Substitutions in a minibinder against a PadR domain protein

The target is the transcription regulator PadR N-terminal domain-containing protein from the TACK group.

Target sequence: MRPPEDPLVSFVRGSYRLIILSLLESSVMHGYQILKTLERITGQKPKISTLYSILKDMERNGFLASRMEETRRIYRLTEKGRKVLNEFRSRIGEGAFRILEVILTPRASSP

Starting minibinder: MNLFPIIYDFLKGARKAVLSAEKIRKENGDSSSVIEAVEIASIFAYIALEGYDSFPDPTDDPDEQKALEELADKLKKDLDELNQ

All structures and outcomes here are computed predictions, and none rests on a binding measurement.

The first candidate combines F10H, I24F, I47V and S54Y, and the modelled interaction gets much weaker. In the starting design, binder Phe10 lies against the target's Phe11, Ser15, Leu18 and Phe88, Ile24 against its Pro4 and Pro7, and Ile47 against its Ile99. A polar histidine may suit that largely hydrophobic patch poorly, but no reliable complex emerges and the substitutions cannot be judged separately.

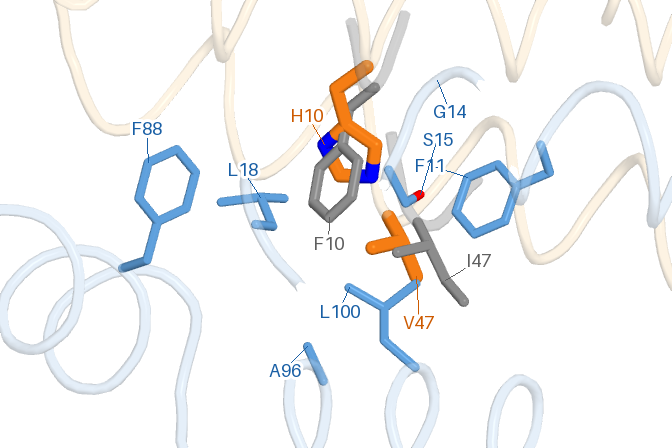
F10H and I47V near target Phe11, Leu18, Phe88 and Leu100, with old side chains gray, new ones orange and target residues blue. Here and below, any dashes link polar atoms that lie close in one sampled model; the discussion ignores those that don't recur across predictions.

A17I alone brings a large predicted loss. Ala17, on the binder's first helix, rests against target Pro7, and with isoleucine the binder has no dependable placement. The helix probably sits too close here for a branched side chain.

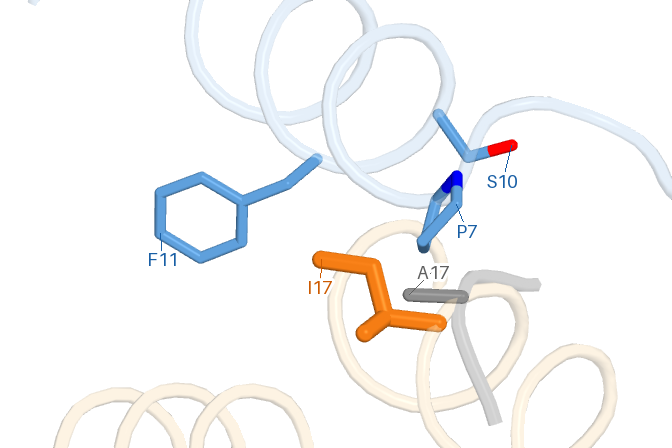
A17I beside target Pro7, Ser10 and Phe11.

Together, D9V, F10L, A14E and A37Q are predicted to impair binding severely, leaving the docking uncertain. Valine cannot make binder Asp9's salt bridge to target Arg17, and leucine removes the ring at position 10. Binder Ala14 and Ala37, which touch target Phe11 and Pro7, become larger and polar. Any of these could contribute.

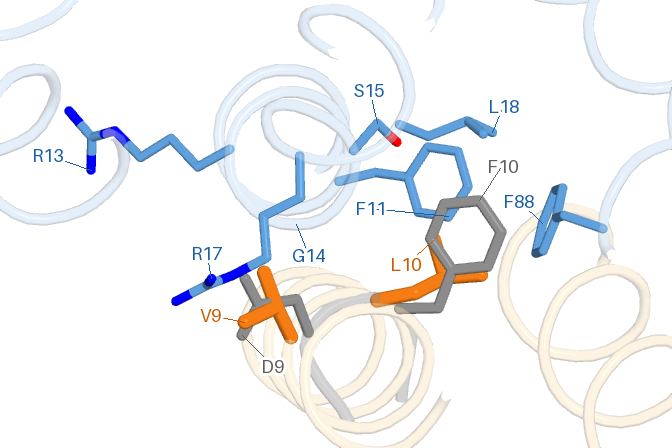
F10L and D9V overlaid on the earlier design's pose, with target Phe11, Arg17 and Phe88.

With L3F, the modelled interaction gets stronger. Leu3, near the start of the binder's first helix, contacts target Val84. Phenylalanine keeps that contact and also reaches target Glu87, plausibly because its broad ring covers more of the helix surface. L3F enters the working design.

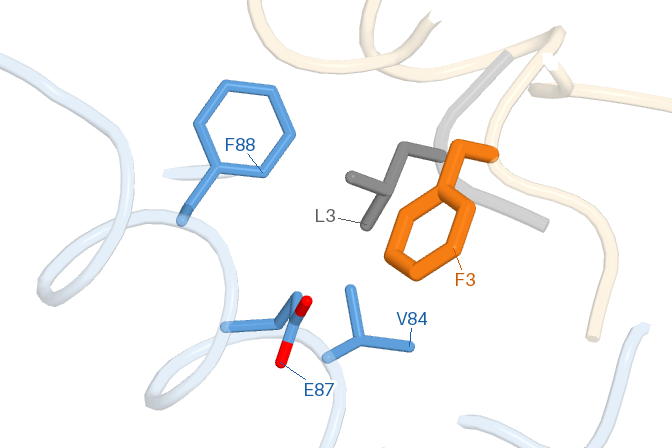
L3F with target Val84, Glu87 and Phe88.

I47L is predicted to improve binding. On the binder's second helix, Ile47 meets target Ile99 and Leu100, while leucine adds Phe11 and Ala96. Moving the branch farther from the backbone seems to fit this hydrophobic hollow better, although binder Ser54 loses a hydrogen bond to target Arg91. The working design now carries L3F and I47L.

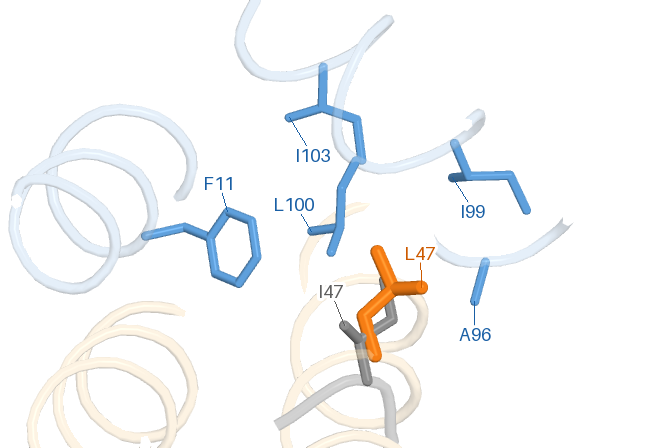
I47L among target Phe11, Ala96, Ile99 and Leu100.

The candidate with N2D, A14L, A17G and E27N is predicted to bind far more weakly. Binder Asp2 gains a hydrogen bond to target Lys80, and Leu14 still meets target Phe11, but Gly17 and Asn27 only graze target Pro7 and Pro4, respectively. Binder Phe10 also loses target Phe11. Leucine may crowd its neighbour and glycine may loosen the helix, though neither is tested alone.

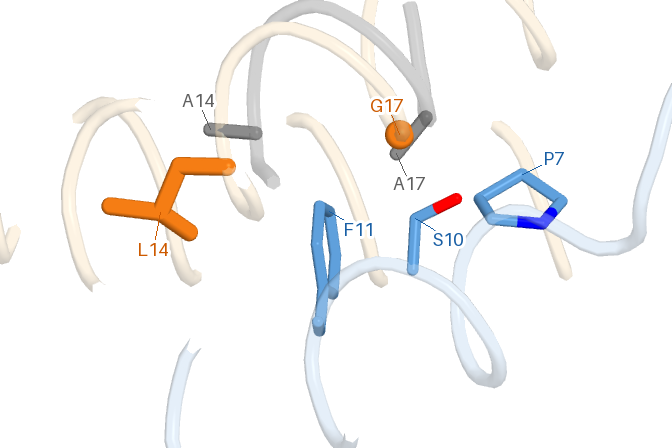
A17G and A14L facing target Pro7, Ser10 and Phe11.

A14M is predicted to be very damaging. Binder Ala14 sits against target Phe11, and methionine yields no trustworthy complex. Since even this flexible hydrophobic chain fares badly, the likely limit is space, which also fits the candidates with glutamate and leucine here.

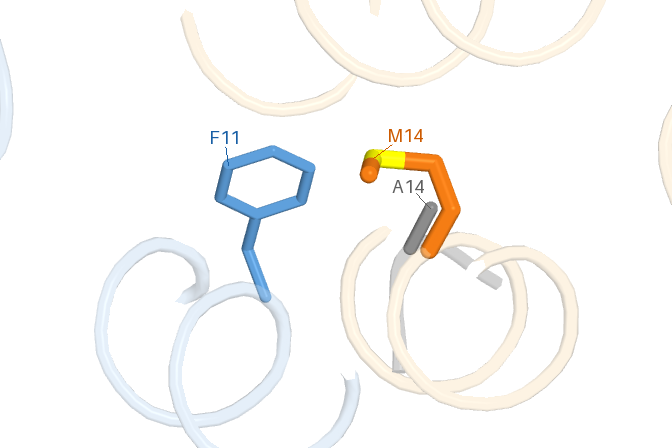
A14M next to target Phe11.

Combining F10M, K16R, G51T and F55L makes the modelled interaction much weaker. Binder Met10 keeps the contacts of Phe10, and Thr51 reaches target Phe88. However, Arg16 comes near the like-charged target Arg13, Leu55 trades target Glu87 for Ile92, and binder Ser54 loses its hold on target Arg91. Repulsion and the removal of aromatic rings are both possible causes.

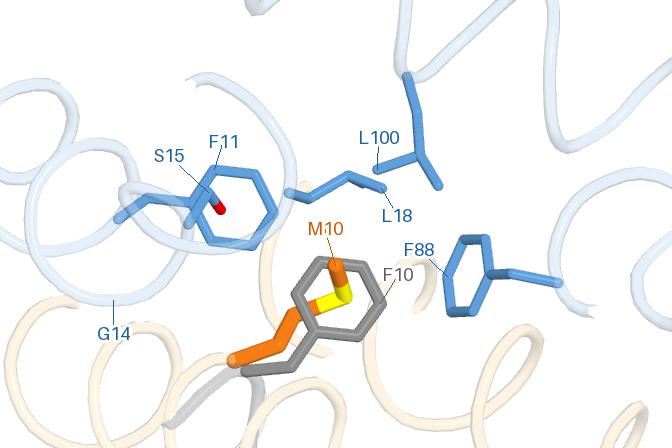
F10M with target Phe11, Gly14, Phe88 and Leu100.

K23R, I43L, F44L and L47E give a large predicted loss. Binder Arg23 adds a hydrogen bond to the backbone of target Arg2, and position 43 remains marginal. Binder Phe44 spans the target's Pro7, Leu8, Phe11 and Ile103, whereas Leu44 meets only its Phe11 and Ile99. Glu47 gives up target Phe11, Ala96 and Leu100 and puts a charge by a hydrophobic surface, which is probably costly.

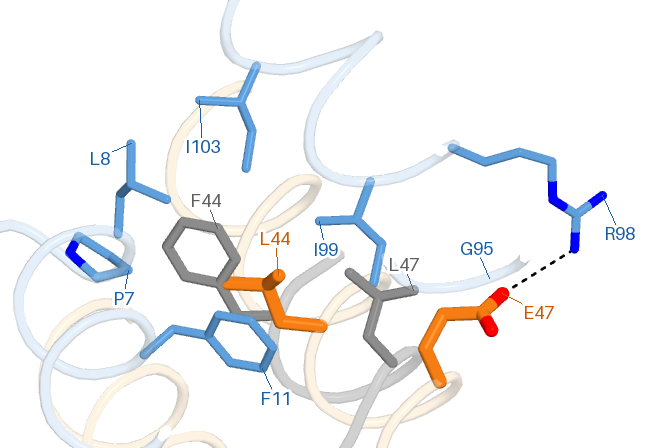
L47E and F44L near target Phe11, Gly95, Ile99 and Ile103.

A21Q is predicted to impair binding sharply. Binder Ala21 only brushes target Pro7, yet with glutamine the model finds no convincing arrangement. The contacts say little about why, but a longer chain may not fit there.

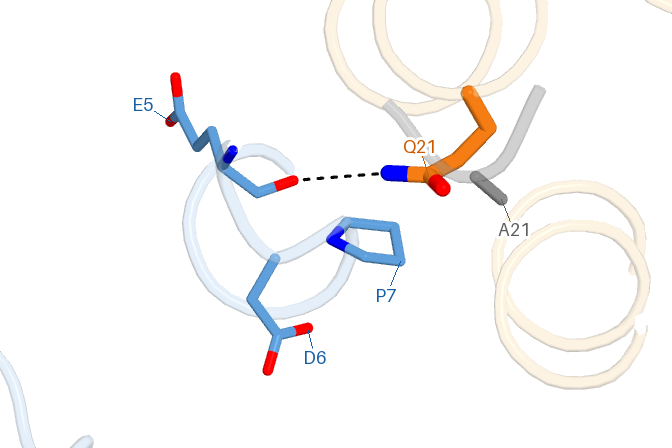
A21Q beside target Glu5, Asp6 and Pro7.

With F44Y, the binder is predicted to bind much more weakly. Tyrosine keeps target Phe11 but loses Pro7, Leu8 and Ile103, and binder Phe10 loses its backbone hydrogen bond to target Gly14. The added hydroxyl presumably finds neither room nor a partner in this nonpolar site and shifts the binder.

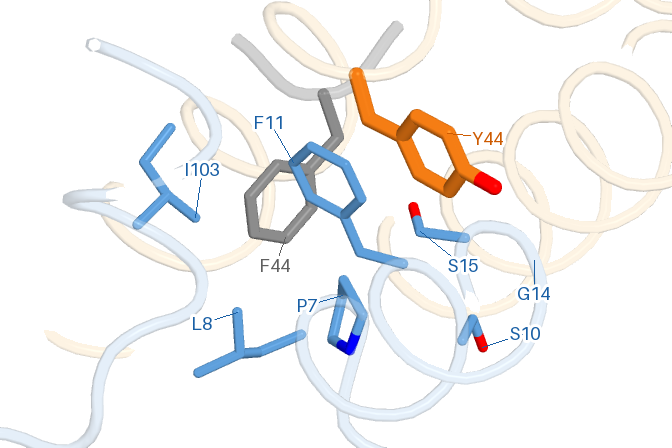
F44Y with target Pro7, Leu8, Phe11 and Ile103.

F3M produces a large predicted loss. Binder Met3 retains target Val84 but exchanges Glu87 for Phe88, while binder Leu47 slips off target Ile99. Like the original leucine, methionine misses Glu87, which suggests the ring is useful, though these modest shifts do not fully explain so large a drop.

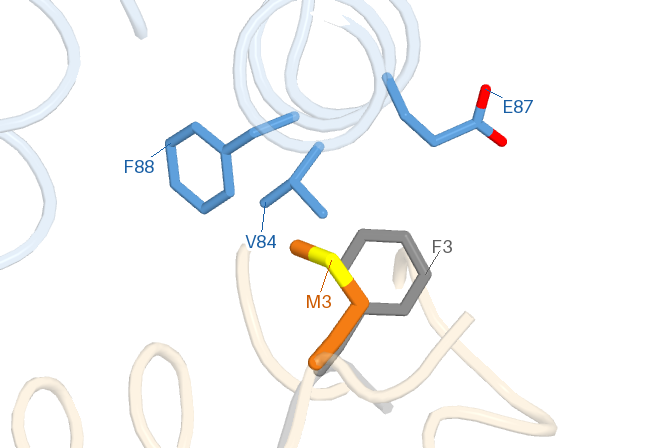
F3M against target Val84, Glu87 and Phe88.

The set K26R, E27Q, A37K and E50Q is predicted to be advantageous. Binder Lys37 forms a salt bridge with target Asp6 and lies against Pro7, which alanine scarcely reached. Gln50 hydrogen-bonds to the backbone of target Ile92, using an amide donor that glutamate lacks. Gln27 adds the target's Met1 to its Pro4 contact, while position 26 has no lasting partner before or after. The credit cannot be divided, and all four join the working design.

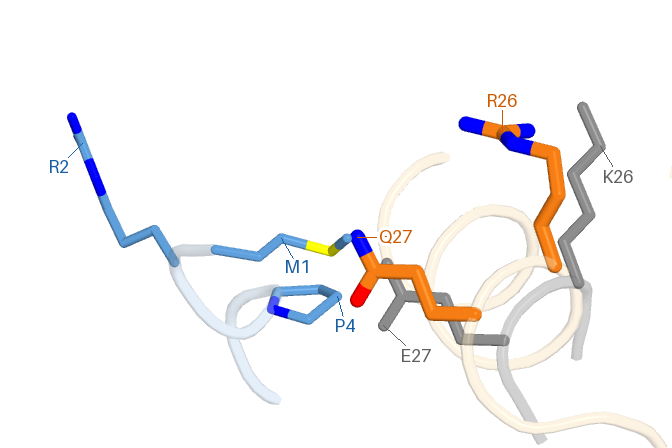
E27Q and K26R near target Met1, Arg2 and Pro4.

F44W makes the modelled interaction far weaker. Tryptophan holds target Leu8 and Phe11 but loses Pro7 and Ile103, and binder Ile7 and Phe10 come away from target Phe88 and Leu100, respectively. As with tyrosine, a larger ring covers less of the site, suggesting a close match to phenylalanine's shape.

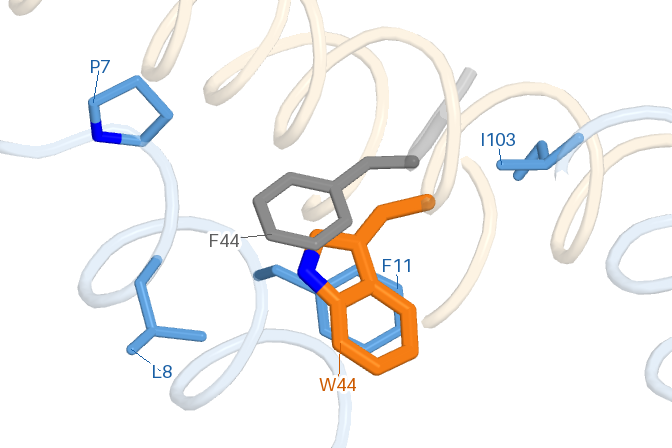
F44W amid target Pro7, Leu8, Phe11 and Ile103.

F3P, F10L, A17K and P56F together are predicted to be severely damaging, and no credible complex results. They remove the binder's rings facing target Val84 and Phe11, put a long charged chain against target Pro7, and replace a loop proline near target Arg91. Position 17 has already proved sensitive to bulk, but the cause here is unresolved.

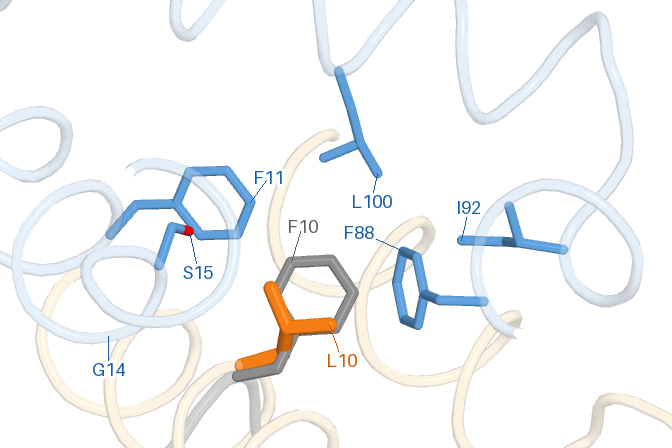
F10L superimposed on the earlier design's pose, with target Phe11, Phe88 and Leu100.

For K16D, K37F, F44L and L47N, the predicted loss is large. Binder position 16 stays peripheral. Phe37 keeps target Pro7 but cannot pair with Asp6, Leu44 loses target Pro7 and Leu8, and polar Asn47 only skims target Ala96 and Ile99. Binder Gln50 also loses its hydrogen bond. Thinner hydrophobic packing and missing polar links probably both contribute.

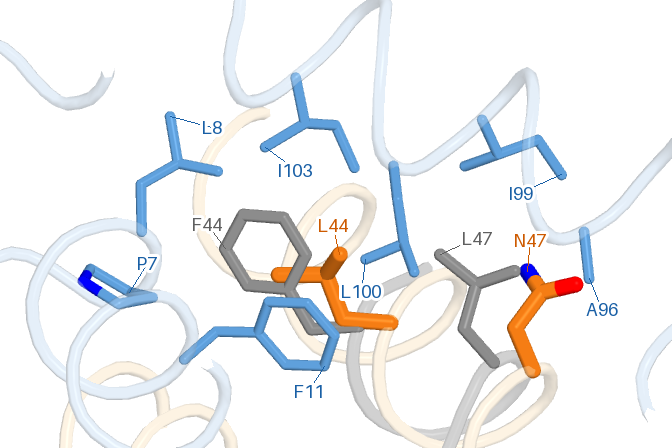
F44L and L47N with target Pro7, Phe11, Ala96 and Ile99.

The best design overall carries L3F, K26R, E27Q, A37K, I47L and E50Q. It is predicted to bind much more tightly than the starting design, with a confidently modelled interface.

Final sequence: MNFFPIIYDFLKGARKAVLSAEKIRRQNGDSSSVIEKVEIASIFAYLALQGYDSFPDPTDDPDEQKALEELADKLKKDLDELNQ

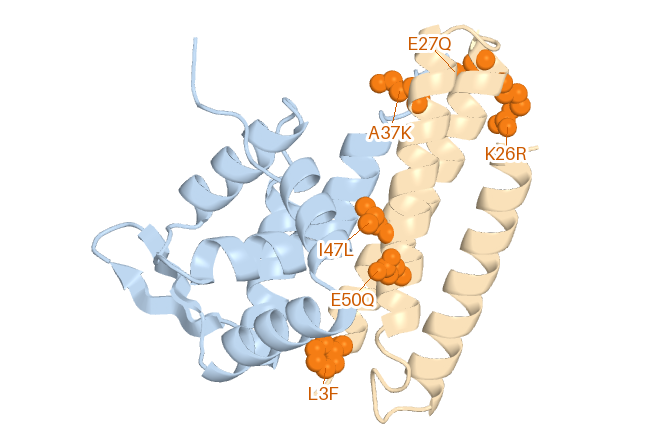
The whole final complex, with the target pale blue, the binder pale orange and side chains that differ from the start as orange spheres.

Against this target, the predictions favor a closely fitted hydrophobic core. Binder position 44 wants phenylalanine against target Pro7, Leu8, Phe11 and Ile103, and position 47 does best with leucine against target Ala96, Ile99 and Leu100. Phenylalanine is also preferred at binder position 3, over target Val84 and Glu87. Binder Phe10 and Phe55, both touching target Phe88, look worth keeping, although they are only replaced alongside other changes. Binder positions 14, 17 and 21 favor alanine, probably so that the first helix can lie close to target Phe11 and Pro7.

Around this core, the favored design pairs binder Asp9 with target Arg17 and binder Lys37 with target Asp6. The binder's Ser20, Gln50 and Ser54 hydrogen-bond to the target backbone, though none of these polar links is tested alone. The predictions argue against enlarging those three alanines, placing tyrosine or tryptophan at 44 or methionine at 3, and, less certainly, putting a polar or charged side chain at 47.